# Designing a minibinder for a dockerin domain-containing protein

The target is a dockerin domain-containing protein from an Armatimonadota bacterium, and the sequence used may be one domain of it.

Target sequence: MAGIGGGGNLGEPRLVNFGSIPGNQYFVVKPEVVRYRIAGKVELRDYVGDITRVPITVELRRGGVAVRQEVLYTDAGGNYILSDVEPGVYDLAFQAPHWLRVVVSEVTVAGADVTDVDVSLVNGDVNGDNEVSLLDFGQLVAAFGTAPGDAAWNPNADLNGDEDVSLDDFSILLRAFGAIGDD

Its site was largely hydrophobic and helical. Target residues L134, F137, G138 and V141 formed one stretch and L167, F170, S171, L174, R175 and A176 another, with F144, F177 and G178 in loops.

Starting binder: MSEMEKGKNPLRMEMINLYKELKAKGASDEKLDKVMREFKALMDALDNGELSMKEVRKKFNEMVAKYR

Backbone model:
Amino acid sequence: MAGIGGGGNLGEPRLVNFGSIPGNQYFVVKPEVVRYRIAGKVELRDYVGDITRVPITVELRRGGVAVRQEVLYTDAGGNYILSDVEPGVYDLAFQAPHWLRVVVSEVTVAGADVTDVDVSLVNGDVNGDNEVSLLDFGQLVAAFGTAPGDAAWNPNADLNGDEDVSLDDFSILLRAFGAIGDD
Amino acid sequence: MSEMEKGKNPLRMEMINLYKELKAKGASDEKLDKVMREFKALMDALDNGELSMKEVRKKFNEMVAKYR
């Protein structure tokens, strides 16, 4: 009986019954939301300072409603990454101190990261009211000829970022005079 | 900086001084805005080749006389 004698317990089928445990266990399984990145470049026009230190406010809008806002910084090439974006169609509003707001419309996040979302911001919004106007010129004039440490120094009037409020800054403001940033 | 940009610097300084003078005399925001827009138009005309520096200087002097 060689074939049987050594067989041991060849596993007769059996049922393992956990139904003797009273009560029910309920597991709620929520679908995982896959998230993506949006990436691109921000050009800070008319700036020779360190762009990596300029805080850029990005507002994500869905259906005209802000659903997320954060401050980001670019690398030395002006590149940025906005992480953890749920699928959807967004308007993205970019704004930085003394630059006008730009809105990129209908950025579609659907199953992949989105690249090449590039923006170019117009300089000259000294007072941050999203318009380059007489009010900005007045603030530039009030700070004219100053550098950091001077009593009248206004860092937002230093449009090109060279730490000197000068005729170069006036030229930037004048070129953009009358411009209105996006809503 | 180009030679044309350097040639504009005297006009830009004069514009800053005119603004300060008019503001100190109580010029309205509407007047100051109009002066600024006229100056911008002169600088744009110079940049796009519609006027020479000599013509822009003449028109700038006329603008100063008009508003002063």

This 68-residue minibinder met the site with helices 1 and 2 and was the initial running best. All structures and binding outcomes here were computed, and none was measured. Changes always refer to binder residues.

## I16L, F39M, K40E and M43V

In helix 1, I16 lay against target F137, V141, F144 and F170. In helix 2, F39 touched target F170 and L174, M43 touched L174, and K40 rested on L174 while hydrogen bonding to the backbone of L174 and R175.

The variant was predicted to bind more weakly, and it had no reliable pose. Glutamate cannot donate lysine's hydrogen bonds, but any of the four changes could have been responsible.

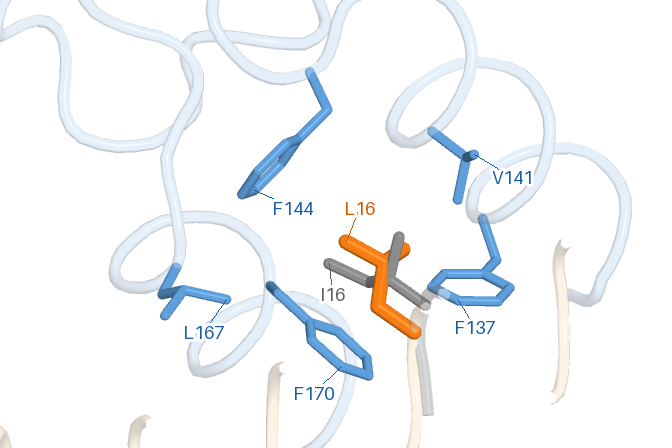
I16L is overlaid on the earlier pose near target F137, V141, F144 and F170, with the old side chain gray, the new one orange and target residues blue. Here and below, any dashes link polar atoms that lie close in one sampled model; a bond that most other predictions lack is treated as absent in the text.

## R37M

R37, in helix 2, leaned on target F177. With methionine there, predicted binding was reduced. The model could not place this variant with confidence. Arginine may suit an aromatic neighbor while also tolerating water better than methionine.

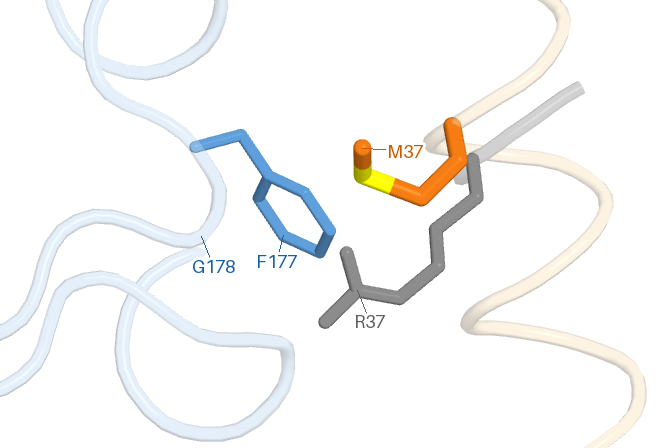
R37M is shown beside target F177 and G178.

## R12M, Y19H, M36V and M43F

In helix 1, R12 touched target F170 and hydrogen bonded to S171, while Y19 covered L134, F137, G138 and V141. In helix 2, M36 met target F137, F170 and F177, and M43 met L174.

This variant came out far ahead in the prediction and became the running best. M12 lay against target L167, F170 and S171, and F43 against S171 and L174. The smaller H19 kept F137 and V141, and V36 kept F137 and F177. Binder M15 and F39 both left target F170, with M15 moving to F137.

More nonpolar surface at 12 and 43, with less bulk at 19 and 36, may have seated the helices better. No single change can take the credit.

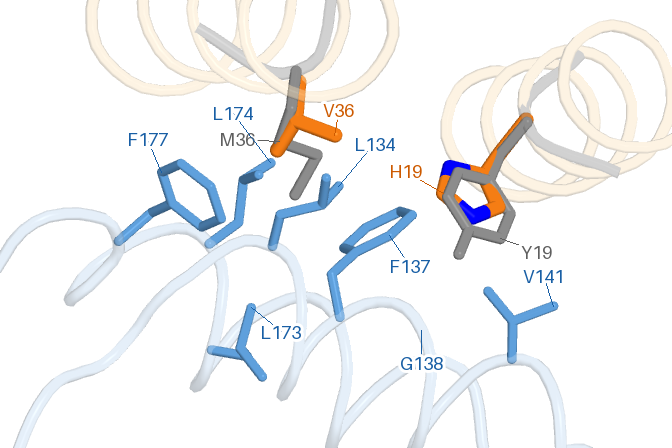
Y19H and M36V are shown among target L134, F137, V141 and F177.

## M15L

M15, in helix 1, now rested on target F137. Leucine was predicted to improve binding, and this variant became the running best, carrying the previous four changes with it.

L15 kept F137 and also reached target L174. Binder M12 gained contact with L174 too, while K40 stopped packing against it. Branched, less flexible leucine probably fitted this hydrophobic space more snugly.

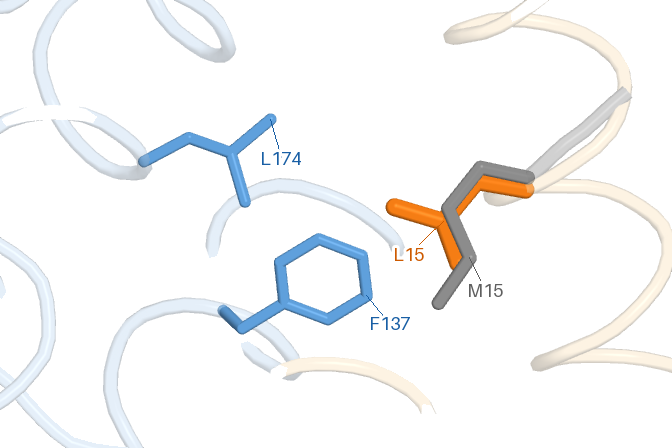
M15L is shown with target F137 and L174.

## D29G, V36I, R37S and K40E

All four positions lay in helix 2. D29 touched target L134, V36 touched F137 and F177, and R37 touched F177. K40 also met F177 and held its backbone hydrogen bonds.

The modelled interaction got much weaker. The binder adopted a different pose, with G29 and S37 making no lasting contact and I36 lying on target L174 and R175. E40 touched target L167 and hydrogen bonded to S171, but sat near the similarly charged D168. Losing several anchors together may have let the binder slip.

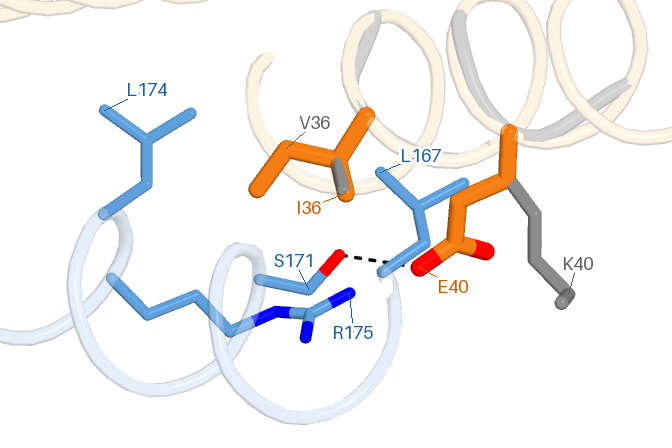
K40E and V36I are shown near target L167, S171, L174 and R175, with the old binder overlaid on the new pose.

## L15M, L32V, V36Y and D47E

L15 bridged target F137 and L174. In helix 2, L32 sat on target L134, V36 on F137 and F177, and D47 only grazed R175.

Predicted binding was greatly reduced, and no dependable pose emerged. Returning to methionine undid an earlier gain, and tyrosine may have crowded position 36, though the effects could not be separated.

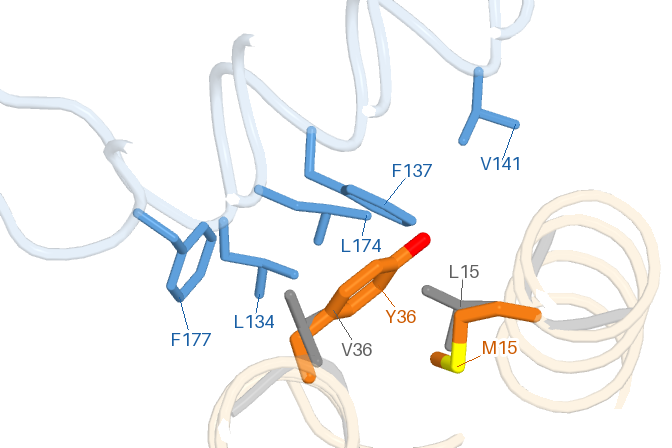
V36Y and L15M are overlaid on the earlier pose near target F137, L174 and F177.

## H19W

H19 lay against target F137 and V141. The tryptophan variant fell far behind in the prediction, with its placement uncertain. The double ring may have been too large here, although the starting design had accommodated tyrosine.

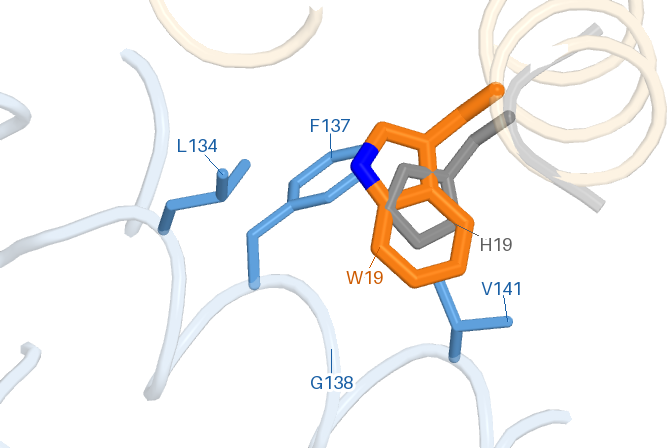
H19W is shown beside target L134, F137, G138 and V141.

## I16M

In the running best, I16 nestled among target V141, F144 and F170. Methionine was predicted to impair binding. It touched the same residues, so the contacts alone did not explain the loss. Isoleucine's compact, more rigid shape may have filled the space better.

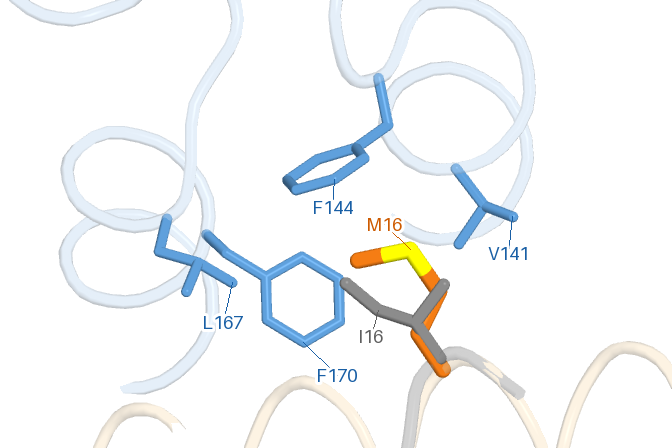
I16M is shown among target V141, F144, L167 and F170.

## D47S

D47 made only glancing contact with target R175. With serine in its place, the binder was predicted to bind much more weakly.

S47 had no persistent contact. Binder L15 lost target L174 and I16 lost V141, while binder K8 no longer sat near the positive R175. Aspartate may have balanced the local positive charge, but its marginal contact hardly accounted for so large an effect.

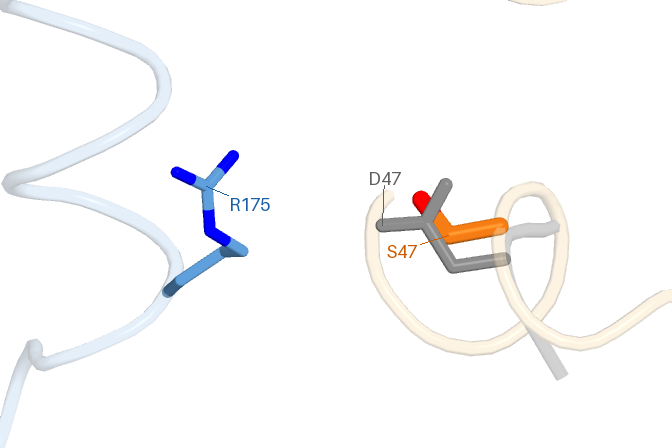
D47S is shown with target R175.

## I16V, D29G, D33Y and K40Y

I16 touched target V141, F144 and F170, and D29 touched L134. D33, in helix 2, brushed target L134 and F177, while K40 met F177 and bonded to the backbone of L174 and R175.

Together these changes were predicted to impair binding severely. The model settled on no trustworthy pose. Reduced packing at 16, a helix-weakening glycine and the loss of lysine's hydrogen bonds were all possible causes.

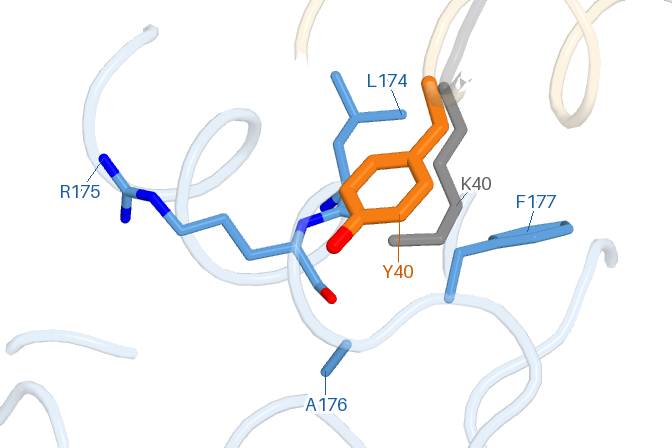
K40Y is overlaid on the earlier pose near target L174, R175, A176 and F177.

## K20D

K20, in helix 1, rested against target V141. Aspartate made the modelled interaction far weaker and left the pose unresolved. Lysine's long hydrocarbon stem can cover a valine while keeping its charge in water, whereas aspartate probably brought charge too close.

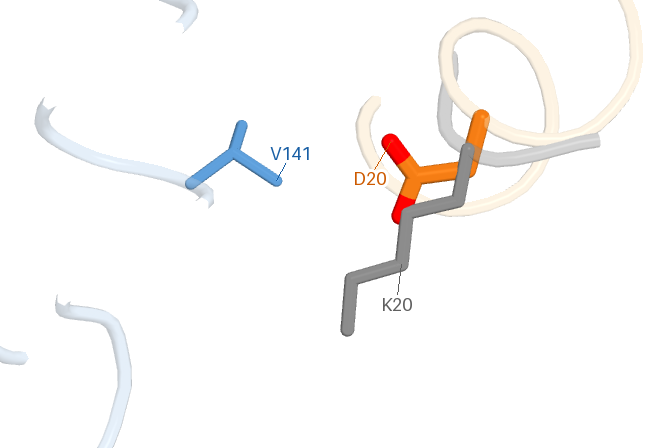
K20D is shown beside target V141.

## N9I

N9, in helix 1, touched target L167. Predicted binding dropped sharply with isoleucine, and the binder could not be positioned reliably. A nonpolar residue might seem a natural partner for leucine, but asparagine may have supported the local backbone shape. The contacts left the reason open.

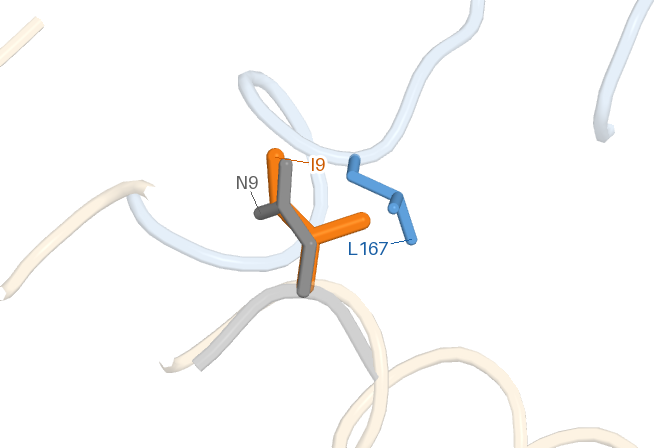
N9I is overlaid on the earlier pose beside target L167.

## L32F

L32 sat against target L134. The phenylalanine variant was predicted to bind far more weakly and yielded no convincing pose. Both side chains are hydrophobic, so the ring's size or shape was the likelier problem.

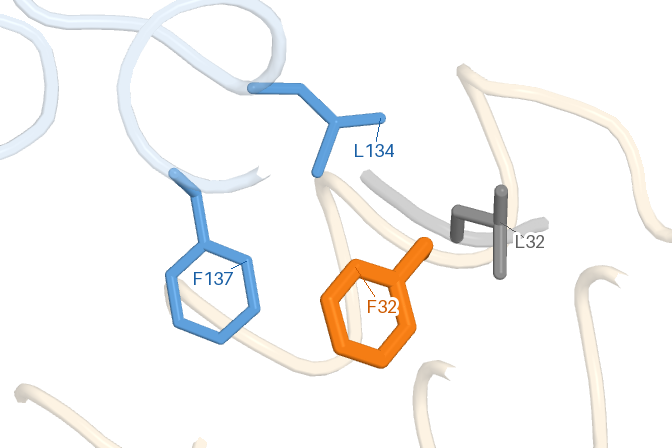
L32F is shown with target L134 and F137.

## N9Q, L15F, H19Y and D47S

N9 touched target L167, L15 touched F137 and L174, H19 touched F137 and V141, and D47 skimmed R175.

The combination came out far behind in the prediction, without a clear pose. D47S had caused a large predicted loss alone, so this result said little about the other changes.

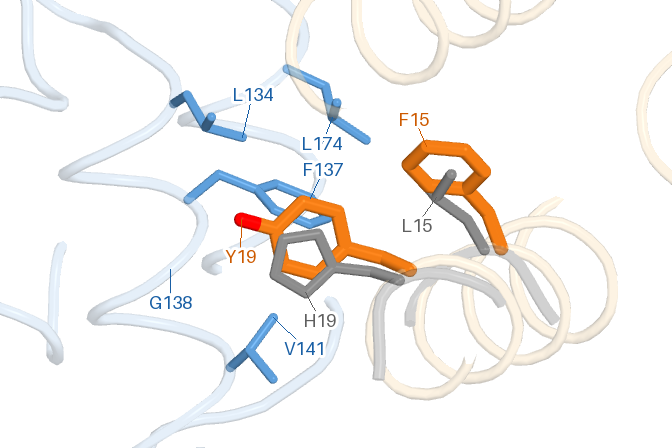
H19Y and L15F are overlaid on the earlier pose near target F137, V141 and L174.

## M12Q, I16M, L32I and F39Y

M12 spanned target L167, F170, S171 and L174, and I16 met V141, F144 and F170. L32 touched target L134, and F39 touched L174.

Predicted binding was much reduced, and the binder's placement was doubtful. I16M had already been unfavorable alone, and polar groups at 12 and 39 may have added a cost on this oily surface.

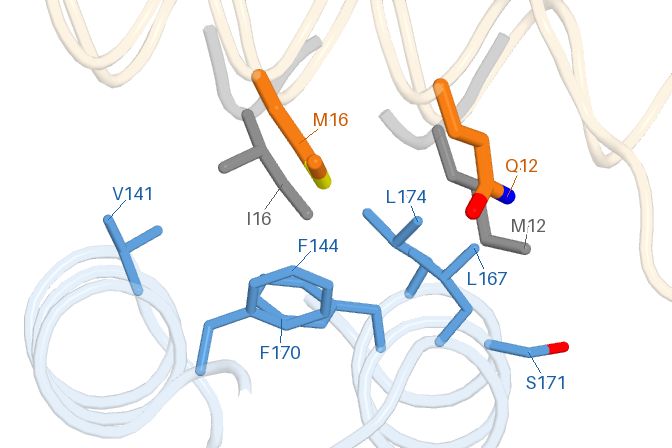
M12Q and I16M are overlaid on the earlier pose near target V141, F144, L167, F170 and L174.

## The final design

The best design overall carried R12M, M15L, Y19H, M36V and M43F. It was predicted to bind far more tightly than the start, with a confidently modelled interface.

Final binder: MSEMEKGKNPLMMELINLHKELKAKGASDEKLDKVVREFKALFDALDNGELSMKEVRKKFNEMVAKYR

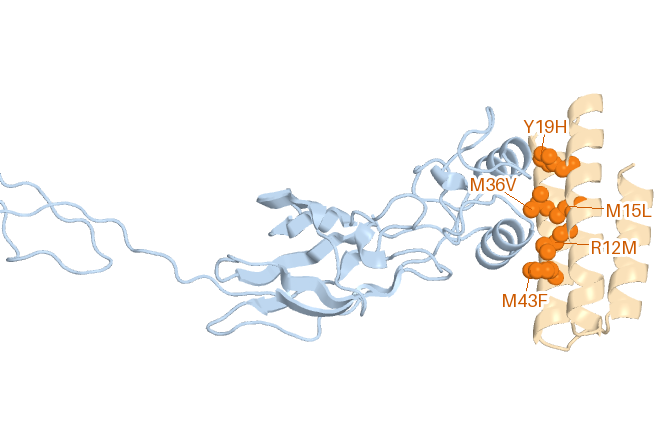
The final complex is shown with the target pale blue, the binder pale orange and the changed side chains as orange spheres.

## What this target wants from a binder

The predictions favor a closely fitted hydrophobic center. On binder helix 1, L15 bridged target F137 and L174, I16 sat among V141, F144 and F170, and the unvaried M13 covered F144 and L167. On helix 2, L32 met target L134 and F39 met L174. The predictions also favor nonpolar M12 and F43 with compact H19 and V36, although these four were only introduced together.

Around that center, they favor long, positive side chains: K20 on target V141, R37 on F177, and K40 bonding to the backbone of L174 and R175, though K40 was never changed alone. Polar N9 and acidic D47 were worth keeping despite their modest contacts.

The predictions argue against larger rings at 19 and 32, methionine at 15, 16 or 37, isoleucine at 9, aspartate at 20 and serine at 47. Even on this hydrophobic site, they favor fit over simply adding hydrophobic bulk.